The target is a YCII-related domain-containing protein. Its binding site combines several beta strands with nearby loops, including a long stretch at its C-terminus, and the design is a 90-residue helical minibinder.

Target sequence: MTAVLALIHLHAFPDGTSDFKLVGVFSTQRKAAEAQAATVELPGFRESPSSFWIVPVEVDATRSPLDTGPDQPLGDLHLLFQTLDHPERGELVKILGAFLSEDQAQAALSNHPGIPAGAELEVTPVDLDERTWTEGFVTVK

Starting binder: SEKRYYLERLARLYFKVKDDKTSKEELLEIKKELEKLYEEIKDNKDDEIMRILARLAKFIIELTELKINGKIKEYKKYRRKHRMTGPIIV

All structures here are computed, and every effect on binding is a judgement drawn from a predicted interface, not a measurement.

At the start, binder Ile52 in helix 3 lies against target Pro43 and the stretch from Glu135 to Val138, while helix 1 meets target Val138 and Val140. Helix 4 brings arginines to acidic residues on the target's strands, then runs into a tail, binder residues 85 to 90. Each swap is made on the binder and compared with the running best.

Step 1 is T85E, and the modelled interface improves. Binder Thr85 only grazes target Trp133, whereas glutamate rests against it and hydrogen bonds to the backbone of target Thr134. The longer, more flexible side chain probably reaches this loop more easily. Glu85 is carried forward.

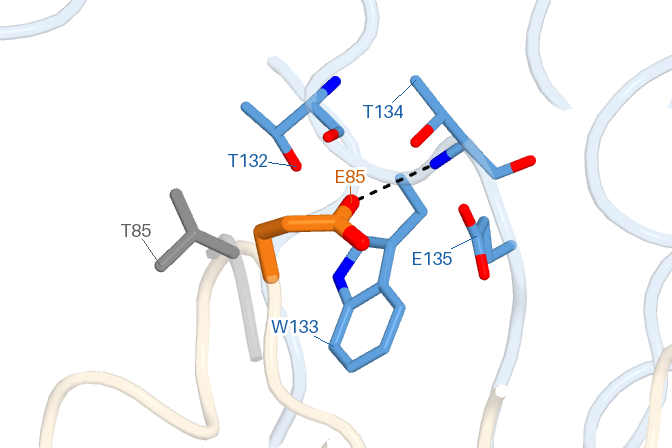
T85E beside target Thr132 to Glu135, with the old side chain in gray, the new one in orange and target residues in blue. Here and below, any dashes link polar atoms that lie close in one sampled model; the text goes by what most predictions agree on, which may be fewer bonds.

Step 2, G86L, gives a much poorer predicted binder. Binder Gly86 sits in light contact with target Trp133, Gly136 and Phe137, and with leucine the binder cannot be placed reliably. The tail may need glycine's small size or its backbone freedom here.

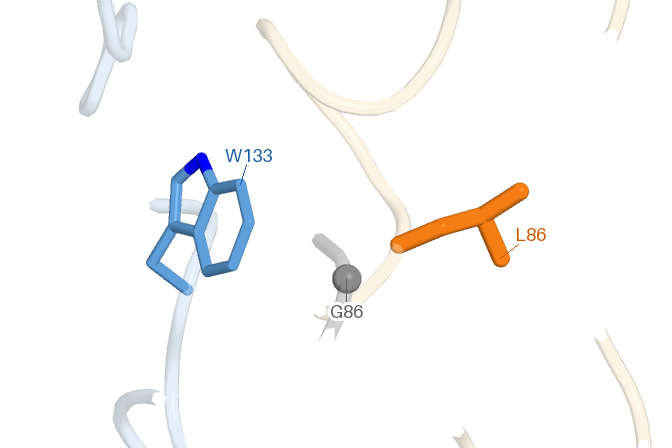
G86L next to target Trp133.

In step 3, V90F leaves the modelled interface about level, so valine stays. Binder Val90 contacts target Phe13 and Asp19. Phenylalanine lies against target Val140 instead, while binder Ile89 loses its contact there, which looks like an even trade.

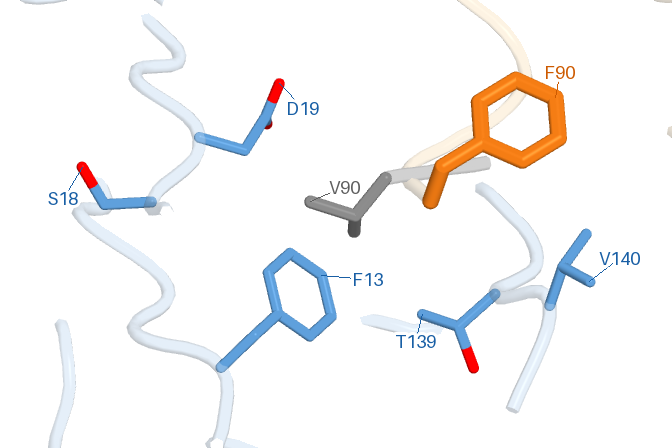
V90F with target Phe13, Asp19 and Val140.

With H82Y in step 4, the modelled interface deteriorates. Binder His82 hydrogen bonds to target Glu91, but the larger tyrosine merely brushes target Trp133. Binder Glu85 also loses its hold on the target loop, and gains elsewhere apparently do not compensate.

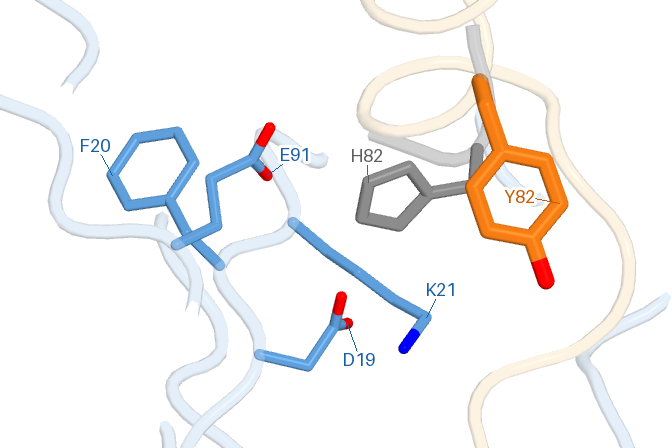
H82Y near target Asp19, Phe20, Lys21 and Glu91.

Step 5 tries R80V, a poorer predicted binder. Binder Arg80 leans on target Thr83 and forms salt bridges with target Glu120 and Glu122. Valine touches target Glu122 and Thr124 but offers this acidic patch no positive charge, which is the likely cost.

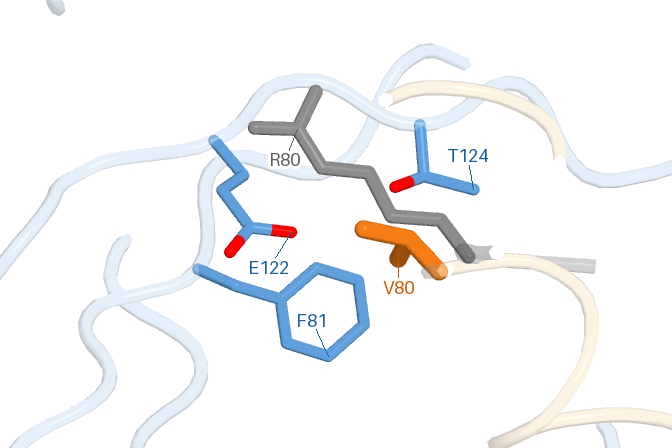
R80V near target Phe81, Glu122 and Thr124, with the old binder laid onto the new pose.

Step 6, I88F, makes little difference to the modelled interface and is not kept. Binder Ile88 skims target Lys21, Phe137 and Val138. Phe88 gains a main-chain hydrogen bond with target Val138, but binder Glu85 loses its contacts, perhaps cancelling the benefit.

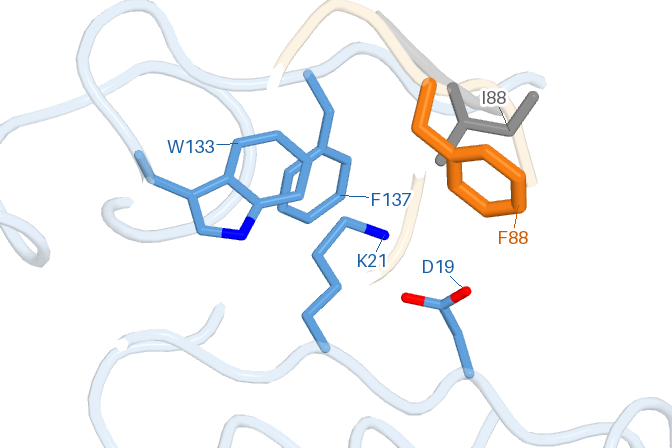
I88F among target Asp19, Lys21, Trp133 and Phe137.

Step 7 is R55D, and the modelled interface deteriorates. Binder Arg55 in helix 3 forms a salt bridge with target Glu135. Aspartate hardly reaches that residue and shares its charge, so an attraction has probably become a repulsion.

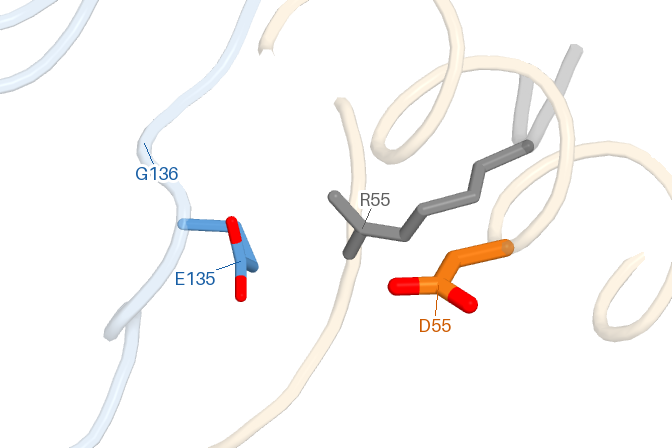
R55D opposite target Glu135 and Gly136.

In step 8, R83S makes a far poorer predicted binder. Binder Arg83 lies against target Phe20 and Val93, pairs with target Glu91 and Glu122, and hydrogen bonds to target Thr83, with backbone bonds to target Leu22 and Trp133. Serine retains only a faint contact with that tryptophan. The site seems to need both arginine's long hydrocarbon stem and its charged tip.

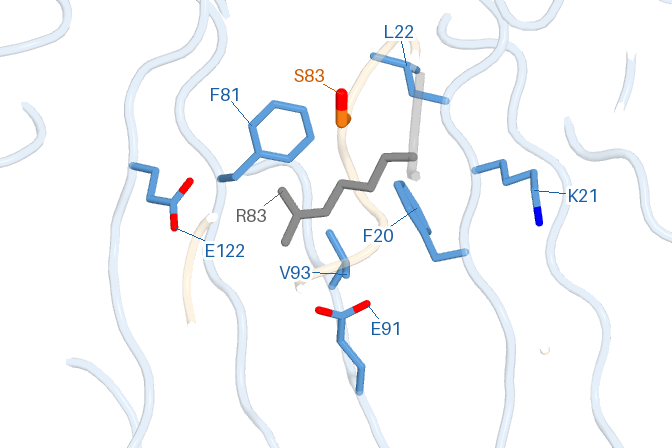
R83S with target Phe20, Leu22, Glu91, Val93 and Glu122.

Step 9 brings I52Y, and the modelled interface deteriorates sharply. Binder Ile52 nestles among target Pro43, Gly136, Phe137 and Val138, a largely nonpolar surface. The tyrosine variant has no dependable placement to inspect, but a bulky ring with a polar end plausibly does not fit.

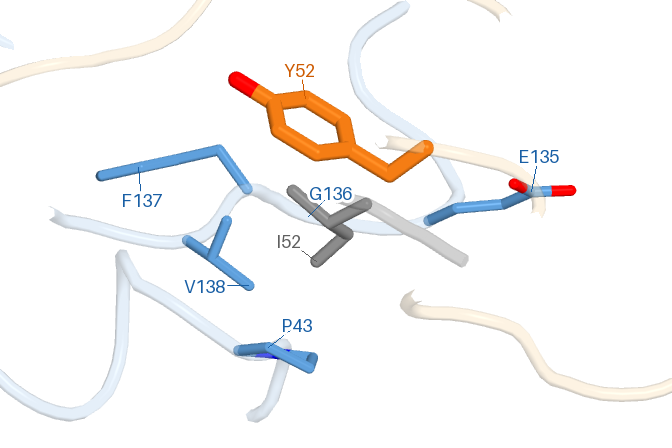
I52Y beside target Pro43 and Glu135 to Val138.

Step 10 brings I89G, a much better predicted binder. Binder Ile89 rests its side chain on target Val140, whereas Gly89 makes main-chain hydrogen bonds with target Val138 and Val140. Removing the side chain seems to let the tail lie along the target like a neighbouring strand. Binder Tyr14 now reaches target Val140, binder Leu53 meets target Val138, and binder His82 gains a backbone hydrogen bond to target Lys21. Binder Glu85 gives up its step 1 contacts, and binder Arg83 loses its bond to target Trp133. The running best is now T85E/I89G.

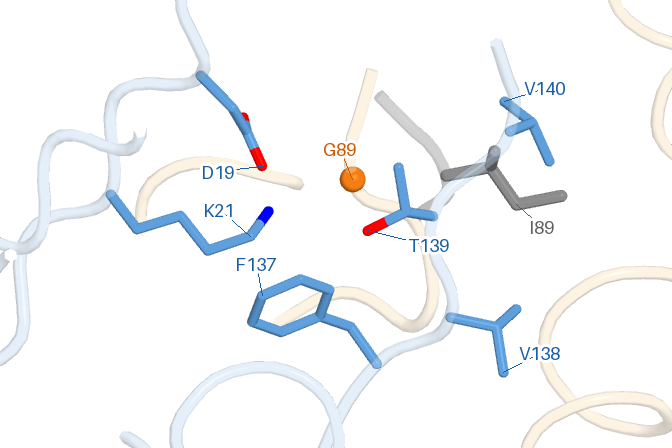
I89G with target Lys21 and Phe137 to Val140.

After H82Q in step 11, the modelled interface is essentially unchanged, and histidine stays. Glutamine hydrogen bonds to target Lys21, replacing the backbone bond seen with binder His82. Binder Arg79 gains a salt bridge with target Glu91, while binder Tyr14 leaves target Val140. A medium-sized polar residue seems acceptable here.

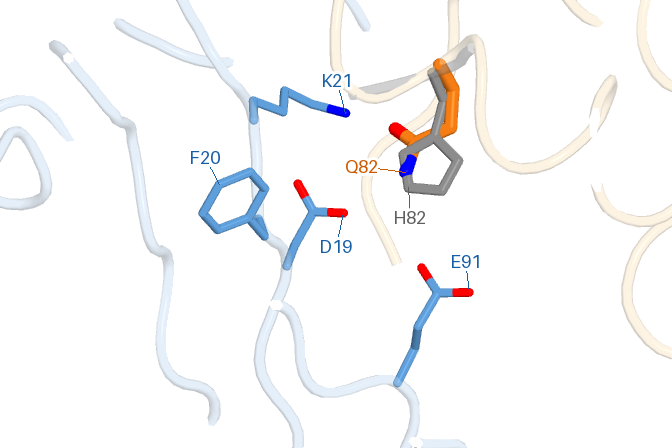
H82Q near target Asp19, Phe20, Lys21 and Glu91.

Step 12 repeats V90F, now next to Gly89, and gives a far poorer predicted binder. Binder Val90 at this point sits on target Val140. Phenylalanine keeps that contact, adds target Phe13 and Asp19, and forms backbone hydrogen bonds to target His11 and Asp19, although binder Tyr14 loses target Val140. These contacts do not explain so large a drop. The same swap is neutral in step 3, so its effect depends on the neighbouring residue.

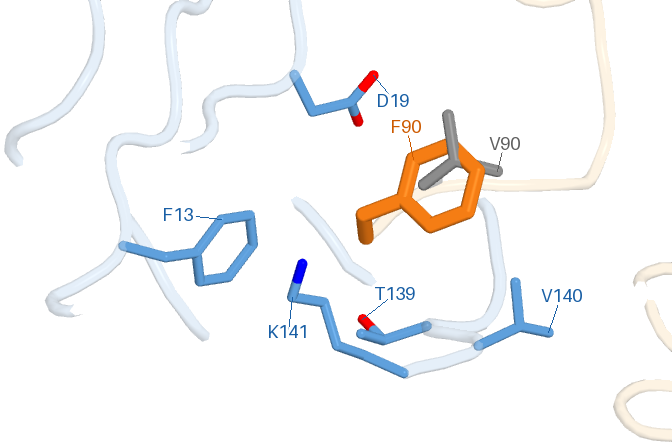
V90F with target Phe13, Asp19 and Thr139 to Lys141.

With M84R in step 13, the modelled interface deteriorates greatly. Binder Met84 lies on target Leu22, with backbone hydrogen bonds to target Thr132 and Trp133. Arg84 instead contacts target Phe20 and Val93, bonds to the backbone of target Leu22 and pairs with target Glu122. This resembles the usual role of binder Arg83, suggesting that the end of helix 4 slips out of register.

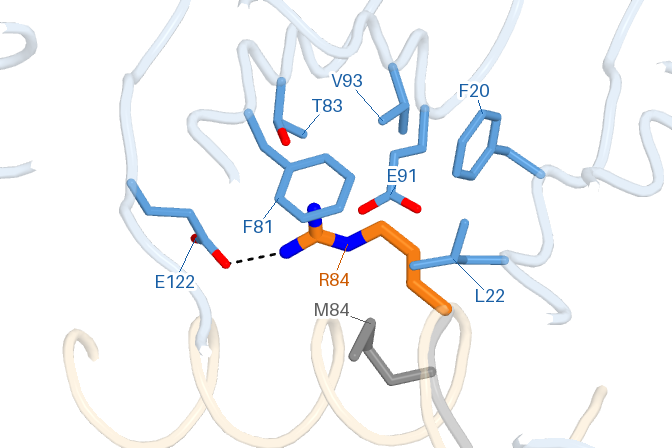
M84R near target Phe20, Leu22, Val93 and Glu122, with the old binder laid onto the new pose.

Step 14, R55K, yields a comparable predicted binder, and arginine is retained. Lysine preserves the salt bridge with target Glu135, though not arginine's close packing against it. Taken with R55D, this suggests that positive charge is what matters at binder position 55.

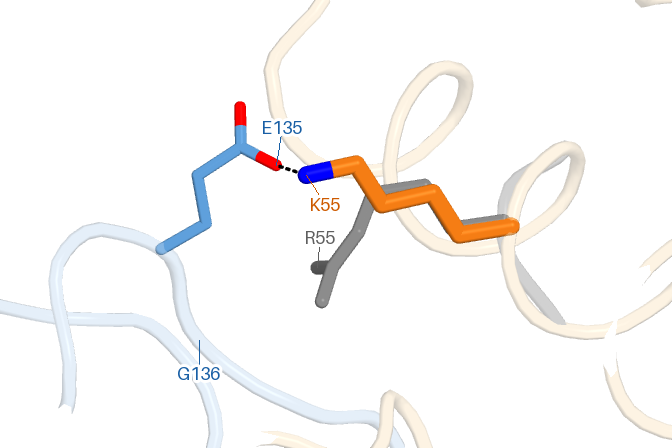
R55K opposite target Glu135 and Gly136.

Step 15 is E85V, and the modelled interface deteriorates steeply. By now binder Glu85 only grazes target Thr132 and Trp133, and valine sits more closely against that threonine. However, binder Leu53 leaves target Val138, and binder His82 and Arg83 lose their respective hydrogen bonds to target Lys21 and Thr83. The local gain may come at the cost of the wider fit.

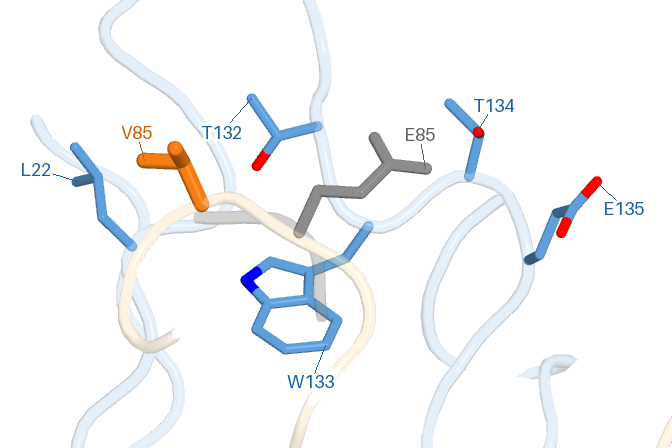
E85V beside target Leu22 and Thr132 to Glu135.

In step 16, G86E produces a much poorer predicted binder. Like glycine, glutamate makes only slight contact with target Trp133 and Phe137, but binder Tyr14, Leu53 and Arg55 all lose packing against the target. Since both leucine and glutamate fare badly, the difficulty is probably having a sizeable side chain here at all.

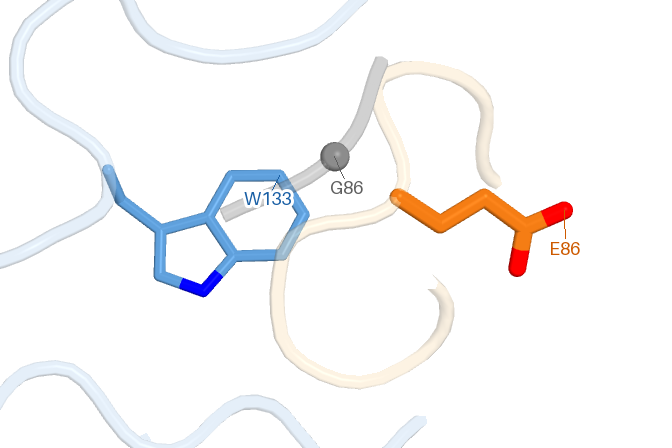
G86E next to target Trp133.

Step 17 tries P87W, and the modelled interface deteriorates severely. Binder Pro87 shares a main-chain hydrogen bond with target Val138, while tryptophan just skims target Trp133, Gly136 and Phe137. Binder Tyr14 and Phe15 also come off target Val140 as binder Leu7 moves onto it. Proline's rigid ring may hold the tail in shape for backbone pairing.

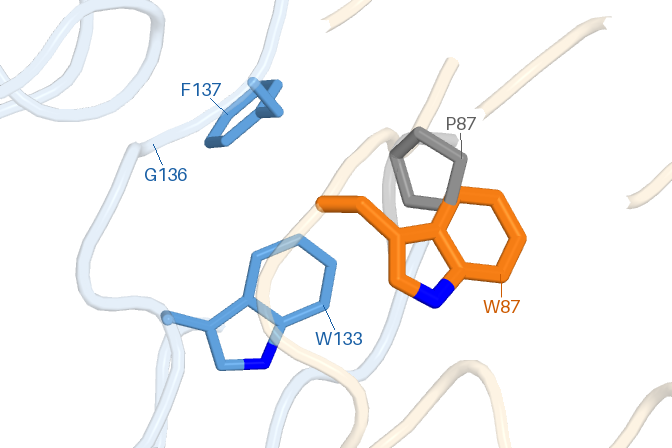
P87W with target Trp133, Gly136 and Phe137.

Step 18, E85I, is a far poorer predicted binder. Isoleucine settles against target Thr132 more closely than glutamate does, and binder Met84 gains target Phe81. But binder Leu53 and His82 lose the same contacts as with valine, and the salt bridge from binder Lys76 to target Glu120 breaks. Threonine, valine and isoleucine all branch next to the backbone and all trail glutamate, so that shape, or the missing charge, may be responsible.

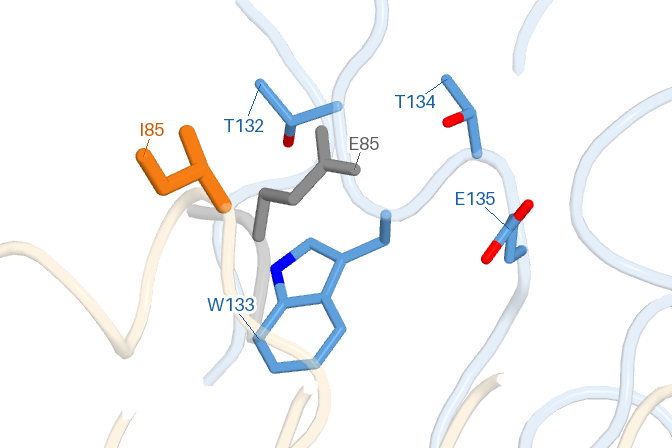
E85I beside target Thr132 to Glu135.

With M84S in step 19, the modelled interface deteriorates. Serine makes only glancing contact with target Leu22, Thr132 and Trp133, the partners of binder Met84, and binder Lys76 loses its salt bridge. Together with M84R, this points to a need for a long, nonpolar side chain.

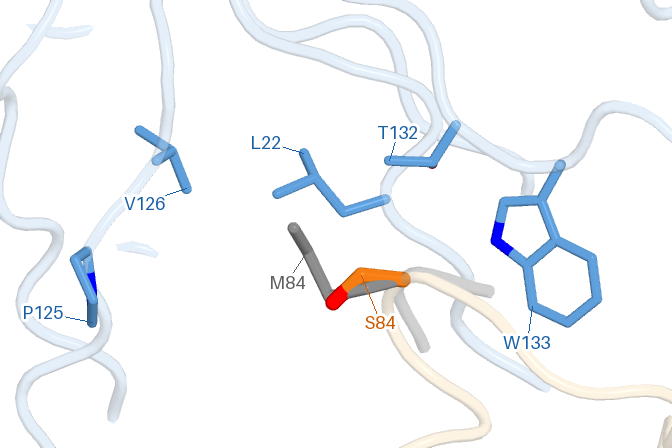
M84S near target Leu22, Thr132 and Trp133.

The best design overall is T85E/I89G, a much better predicted binder than the start, with a confidently modelled interface.

Final sequence: SEKRYYLERLARLYFKVKDDKTSKEELLEIKKELEKLYEEIKDNKDDEIMRILARLAKFIIELTELKINGKIKEYKKYRRKHRMEGPIGV

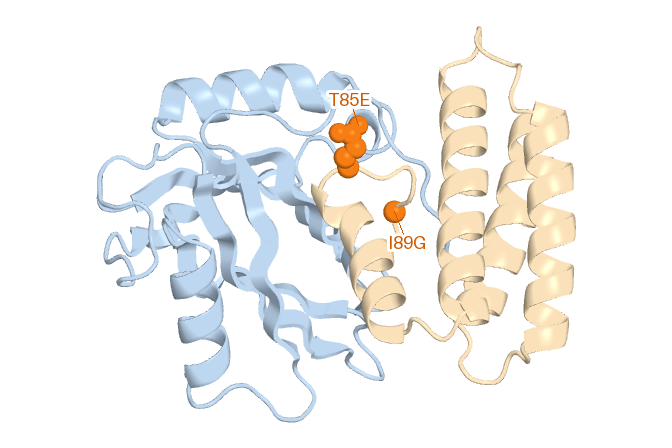
The whole final complex, with the target in pale blue, the binder in pale orange and the T85E/I89G changes as orange spheres.

For this target, the predictions favor nonpolar packing flanked by positive charge. On the binder, that means isoleucine at 52 against target Pro43 and Val138, methionine at 84 against target Leu22, and helix 1 covering target Val140. Binder Arg83 serves both the nonpolar and acidic residues of the target's strands, Arg80 meets target Glu120 and Glu122, and either arginine or lysine at 55 pairs with target Glu135. Histidine or glutamine suits binder position 82.

In the binder's tail, the predictions favor backbone pairing with target Val138 and Val140, in a design carrying Glu85, Gly86, Pro87 and Gly89. They argue against removing the positive charges at 55, 80 and 83, putting serine or arginine at 84, placing beta-branched residues at 85, or replacing Gly86. Large aromatic residues are also disfavored at 52, 82 and 87, and at 90 once Gly89 is in place.